The starting design is a 64-residue, three-helix minibinder set against a C2 domain-containing protein from Panagrolaimus, whose sequence here may cover only one domain. All structures and binding effects below are computed predictions, not experimental measurements.

Target: MPVQVLFYQNSYLSSAQRLSLSIQQATGLQRSGSENNNNGAPSSLVKAVLTFDGKILKKKKTTIKKNCICPIWNEVLTFEVDPRLISKCKMDLIVVDSCGGKILGSANLGENAGHGARIWKEALRGQSKVSRWLPLIAGPASR

Starting binder: SAAREALMRSPEFGRALERRLSRYVRRERRRRRREGLSGAAAEVSQDEEERRSEELVEEMLAAQ

Modelled complex:
Amino acid sequence: MPVQVLFYQNSYLSSAQRLSLSIQQATGLQRSGSENNNNGAPSSLVKAVLTFDGKILKKKKTTIKKNCICPIWNEVLTFEVDPRLISKCKMDLIVVDSCGGKILGSANLGENAGHGARIWKEALRGQSKVSRWLPLIAGPASR
Amino acid sequence: SAAREALMRSPEFGRALERRLSRYVRRERRRRRREGLSGAAAEVSQDEEERRSEELVEEMLAAQ
Repeated sequence: MPVQVLFYQNSYLSSAQRLSLSIQQATGLQRSGSENNNNGAPSSLVKAVLTFDGKILKKKKTTIKKNCICPIWNEVLTFEVDPRLISKCKMDLIVVDSCGGKILGSANLGENAGHGARIWKEALRGQSKVSRWLPLIAGPASR
Repeated sequence: SAAREALMRSPEFGRALERRLSRYVRRERRRRRREGLSGAAAEVSQDEEERRSEELVEEMLAAQ
């Protein structure tokens, strides 16, 4: 099962209460699927879901890149977040096949995300923007 | 740095990373199954994939 990867960058400017998430590209995307559905590269977008205390604060998404296993978005998603809340936030990045809405892959950043928690904290310190290739968990076929 | 980001941003870099990381995951899963593990215990975790991904990125940049 090939690993899907996402290239992104994030940063937080506390004086503006602005979290910036640059969704740059992905590679290795495959339809989750199952049963030999075949064919064709997915037409994909990335959803970014910011959560605090179990509640969704905001959702944003990129445009769709059609029929491509290596889409390039280069799109910035911005979120307004109080500096006192941001360290307890969680960000889910979800790559979605626009045909049928199935999840191709996902990753968690922020609170309780293991390695992703470290990445989140680096962005919060107002350090230089850091770009990363992030491996994705293959989307659940269920649900 | 700008040079580091430019290398990482190339689609060829991303494809090479995907191939190397996929090979790692596949080989590790096979090894664990040969040792008798099954189900979730045989799977490479998200943390392990992320750590290996960072190692591979650094190796690939150093080879430039």

In helix 1 of the binder, M8 and R9 lie against target F7 and hydrogen-bond to nearby strands. In helix 2, F13 and L17 rest on target W133, while L21, S22 and V25 cover target P2 and V3. In helix 3, E49, E50 and S53 surround target P135, and E54 reaches target H115, R118 and R132.

The first mutant, E50Q with V57G, is predicted to bind far worse than the start. Binder Q50 still touches target H115 and P135 and bonds to the G116 backbone, but it gives up L134 and its negative charge. Binder V57 only grazes target W133, and glycine loses even that. Glycine also tends to destabilize helices, so either mutation could be responsible.

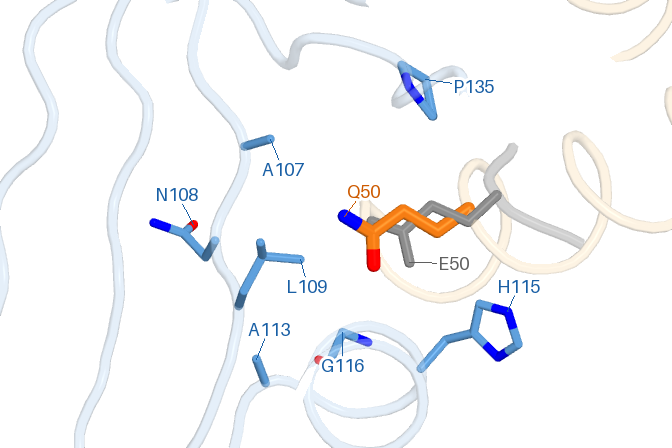
E50Q near target H115, G116 and P135, with the old side chain gray, the new one orange and target residues blue. In every panel, a dashed line is a polar contact in that particular model; the text follows the consensus of the predictions, so the two can differ.

Adding S22T and S53A to the start improves its predicted grip, making this the best design so far. Binder T22, like the serine, sits on target P2 and bonds to the V3 backbone. Binder A53 stays against target P135 but drops the serine's bond to the W133 backbone. Elsewhere, binder E50 gains a bond to the target G116 backbone and E54 loses one to H115. Alanine's preference for helices may help, though the two mutations cannot be separated.

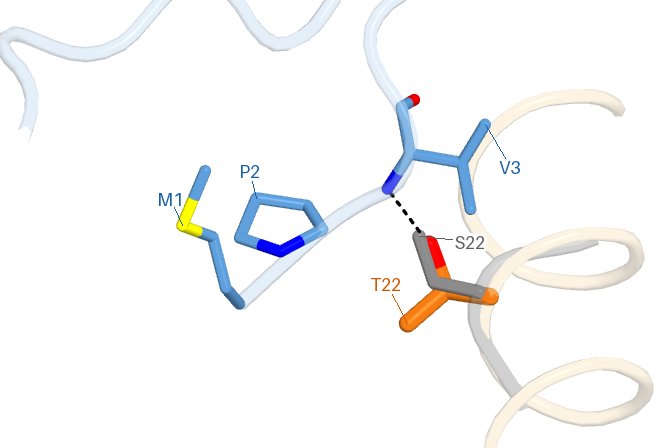
S22T beside target M1, P2 and V3.

The mutant M8Y, Q46M, E54Q, V57A is classed as sharply reducing predicted affinity. Binder Y8 spreads onto target S131 and R132, and M46 keeps the contact with target I137. However, neutral Q54 loses the salt bridge to target R132 and the packing on H115, and A57 no longer reaches W133. These helix 3 losses may outweigh the tyrosine's added contact.

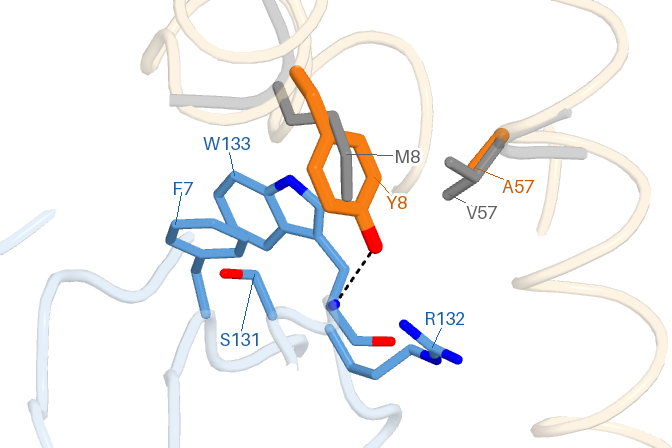
M8Y and V57A around target F7, S131, R132 and W133.

With M8L, E18A, E35L and E54D, the modelled interface binds better, and all four carry forward. Binder D54 keeps the salt bridge to target R132 and adds a hydrogen bond to H115, so a shorter acid seems to suit this spot. Binder L8 keeps its hold on target F7 and its backbone bond to W133. Binder A18 gives up the glutamate's contact with target P2, and position 35 has no steady contact either way. No single mutation can be credited.

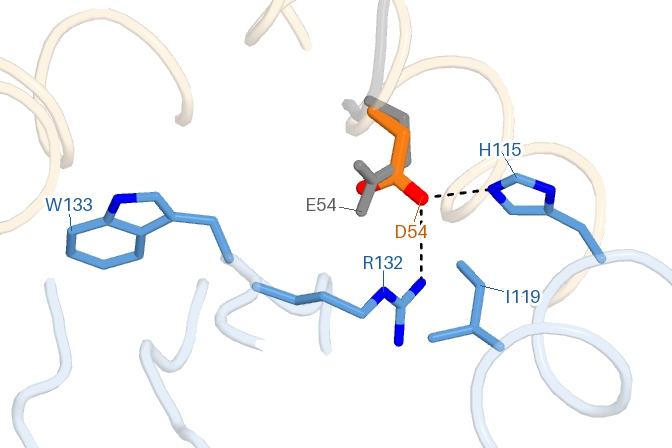
E54D with target H115, I119, R132 and W133.

For R15K with E50K, the prediction is weaker binding than the best design so far. Binder K15 settles onto target T27, which the arginine only brushes. Binder E50 by now forms a salt bridge with target R132, and lysine trades this for hydrogen bonds to N108. Reversing the charge near an arginine is a plausible cost.

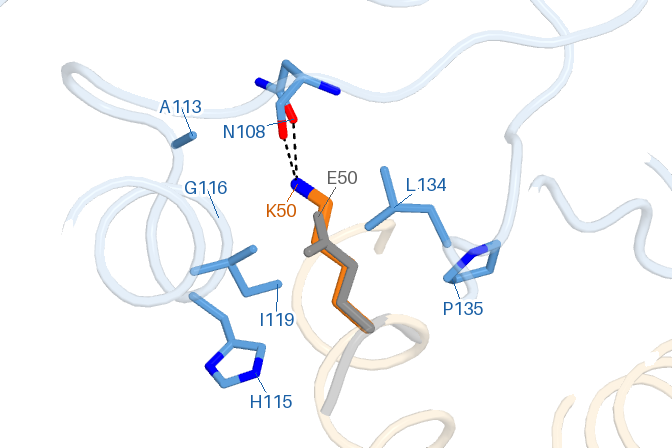
E50K among target N108, H115, L134 and P135.

Introducing A18E and A53E greatly loosens the predicted grip, and no reliable pose emerges. Binder A18 lightly touches target V3, V5 and T27, while A53 sits directly on P135. Earlier designs accommodate glutamate at 18, so suspicion falls on position 53, where a larger, charged group would crowd a nonpolar ring.

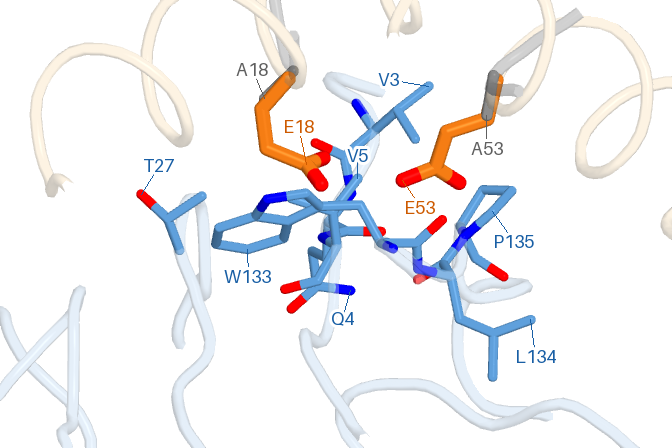
A18E and A53E laid onto the earlier design's pose, near target V3, T27, W133 and P135.

The combination R9L, G14M, L17M, V57Y rates far lower in predicted affinity, also without a dependable pose. Leucine cannot make binder R9's side-chain bond to target Q24. Methionine adds bulk where binder G14 lies close to target V5, T27 and W133, and positions 17 and 57 also border W133. Lost bonding and crowding are both possible causes.

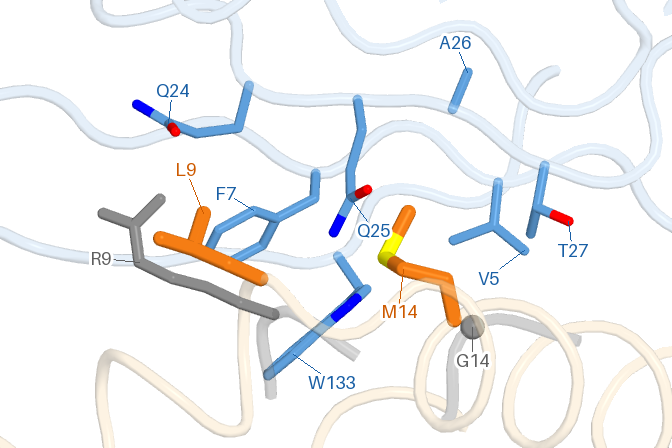
G14M and R9L near target V5, F7, Q24, T27 and W133.

The E5D, E50D, A53E, V57P mutant is expected to bind far worse, and its placement is uncertain. Binder E5 has only faint contacts to lose here. Aspartate at 50 shortens the reach toward target R132, glutamate again replaces the alanine on target P135, and proline at 57 probably disrupts helix 3.

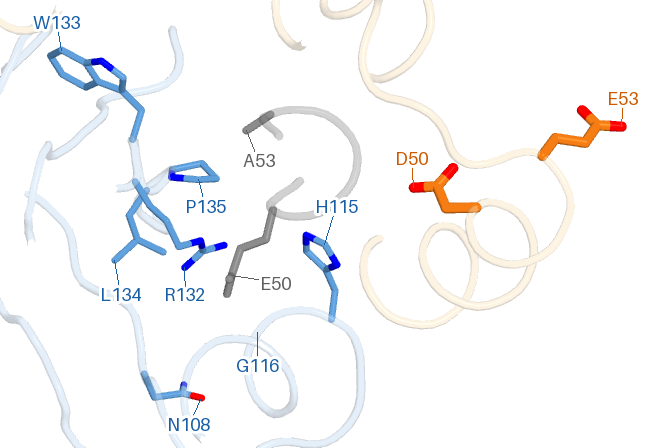
E50D and A53E laid onto the earlier design's pose, near target H115, R132, W133 and P135.

L17H with E49K gives improved predicted binding and becomes the best design so far. Binder H17 lies on target W133 as the leucine does, and K49 lies on target P135 as the glutamate does, presumably through its nonpolar stem. Binder R15 regains its packing on target T27, and Q46 moves its hydrogen bond from target N108 to the P135 backbone. The mutated residues keep the same partners, so their contacts do not explain the gain.

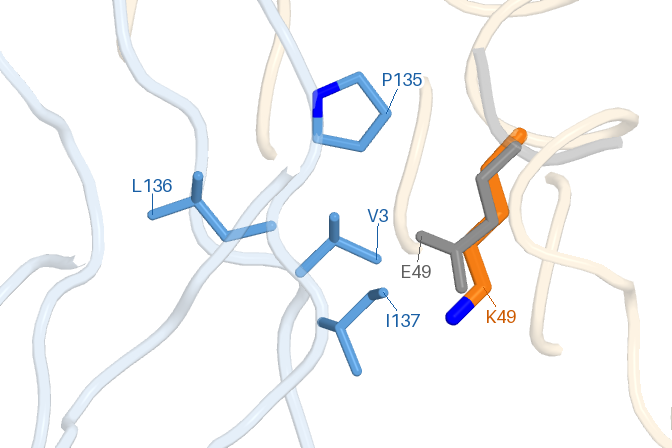
E49K beside target V3, P135, L136 and I137.

Applying T22Y, Q46R, K49F and V57Y weakens the modelled grip considerably. The binder adopts a different pose, with Y22 leaving target P2 and Y57 moving from target W133 to H115. Binder R46 bonds to target S106 instead of the P135 backbone, and F49 covers target P135 and I137. The larger side chains find partners, but apparently at the expense of the original fit.

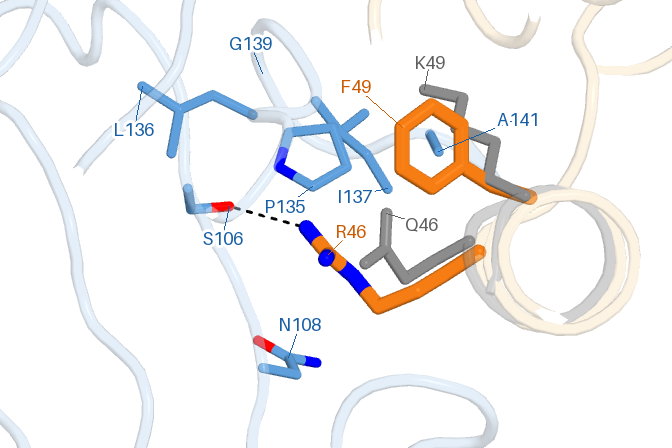
Q46R and K49F near target S106, N108, P135 and I137, with the old binder laid onto the new pose.

The mutant A18R, E50Y, D54T, V57P falls far below the best design so far in predicted affinity. Binder R18 bonds to the target V3 backbone, and Y50 packs broadly around target N108, H115 and P135. Yet neither Y50 nor T54 can form a salt bridge with target R132, and P57 leaves W133. Extra packing does not appear to make up for losing both acids and putting proline in a helix.

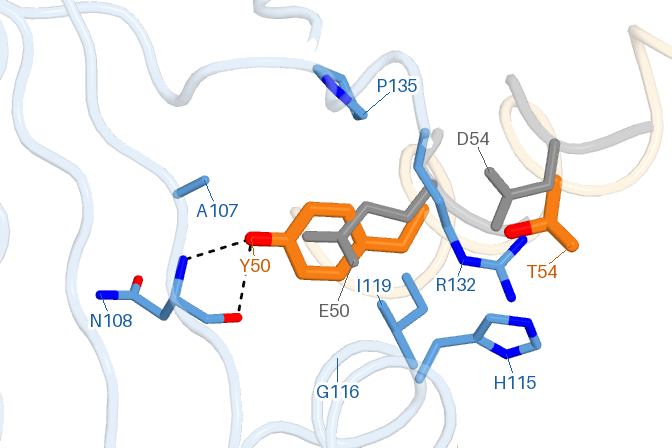
E50Y and D54T around target N108, H115, R132 and P135.

With F13Y and L21I, the interface is predicted to bind worse. Binder Y13 stays on target W133. Binder L21 spans target V3 and P135, whereas isoleucine, which branches closer to the backbone, reaches only V3. Binder E50 also slips off target P135 and V57 off W133, suggesting a looser fit, although the tyrosine may contribute.

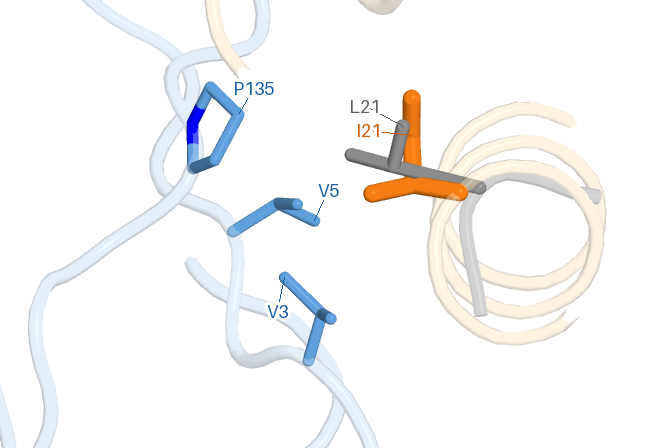
L21I with target V3, V5 and P135.

L21W with A53Q yields much poorer predicted binding and no trustworthy pose. Binder L21 and A53 both sit against target P135, so enlarging them together probably overfills the space around it.

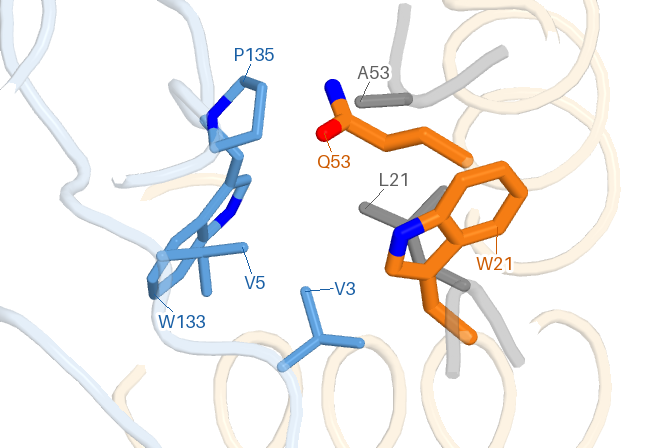
L21W and A53Q around target V3, V5, W133 and P135.

Adding E5Q and D47S leaves the predicted grip about the same, and neither is kept. Binder Q5 retains the hydrogen bond to target Q9 but not the one to S131, and S47 loses the aspartate's bond to the target H115 backbone. These bonds seem to contribute little.

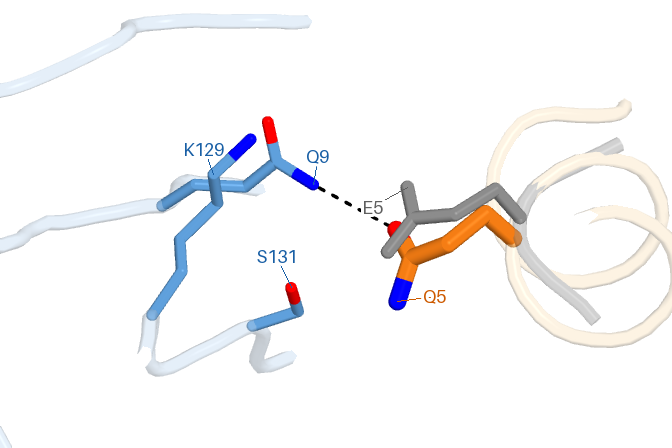
E5Q near target Q9, K129 and S131.

The mutant R15K, R26W is roughly neutral for predicted affinity and is not carried forward. Binder K15 keeps target T27 and adds C70, while W26, like the arginine, only skims the target's N-terminus. This tolerance of R15K points to E50K as the likelier cause of that earlier pair's decline.

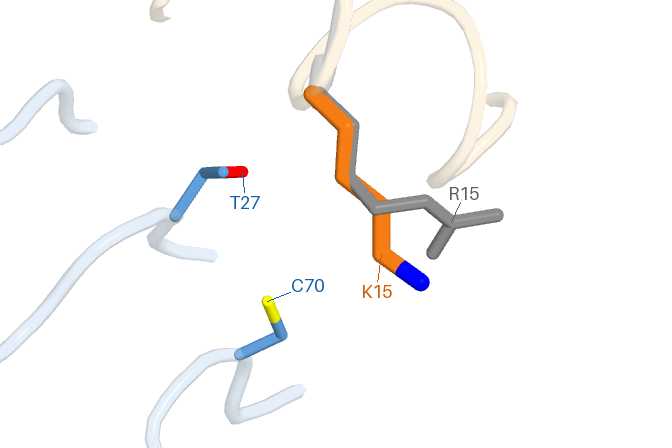
R15K beside target T27 and C70.

For R26V with A53I, the computed interface binds far worse. Binder V26 loses only a glancing contact. Binder I53 touches target W133 as well as P135, but binder E5 and R9 lose their bonds to target Q9, and R51 leaves H115. The branched side chain may wedge the partners apart, though valine's weak preference for helices could also matter.

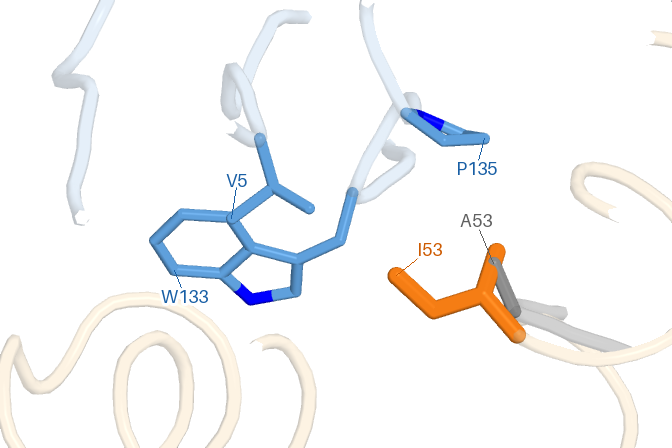
A53I against target V5, W133 and P135.

The best design overall is the one reached with L17H and E49K, which also carries M8L, E18A, S22T, E35L, S53A and E54D. It is predicted to bind far better than the start, with a confidently modelled interface.

Final binder: SAAREALLRSPEFGRAHARRLTRYVRRERRRRRRLGLSGAAAEVSQDEKERRADELVEEMLAAQ

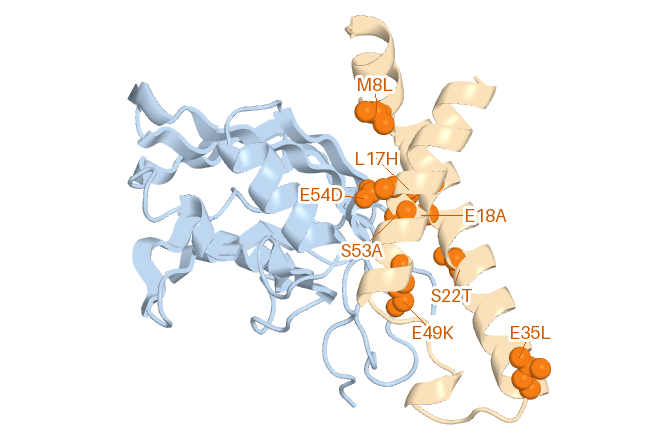
The final complex, with the target pale blue, the binder pale orange and side chains that differ from the start as orange spheres.

The predictions favor a close fit around target W133 and P135, with the caution that every mutant changes several positions at once. Binder F13, H17 and V57 cover W133, leucine at 21 spans V3 and P135, and a small alanine at 53 sits on P135 beside K49 and E50. Acids are preferred at binder positions 50 and 54, where glutamate and aspartate pair with target R132 and the aspartate also bonds to H115. At the edges, binder L8 and R9 hold the area around target F7, and T22 bonds to the target V3 backbone. Binder positions 5, 15, 26 and 47 look more forgiving.

The changes to avoid, judging by the same predictions, are anything larger than serine at 53, removing the acid at 50 or 54, and replacing L21 or V57. Added contact from a bulky side chain is no reliable sign of stronger predicted binding on this surface.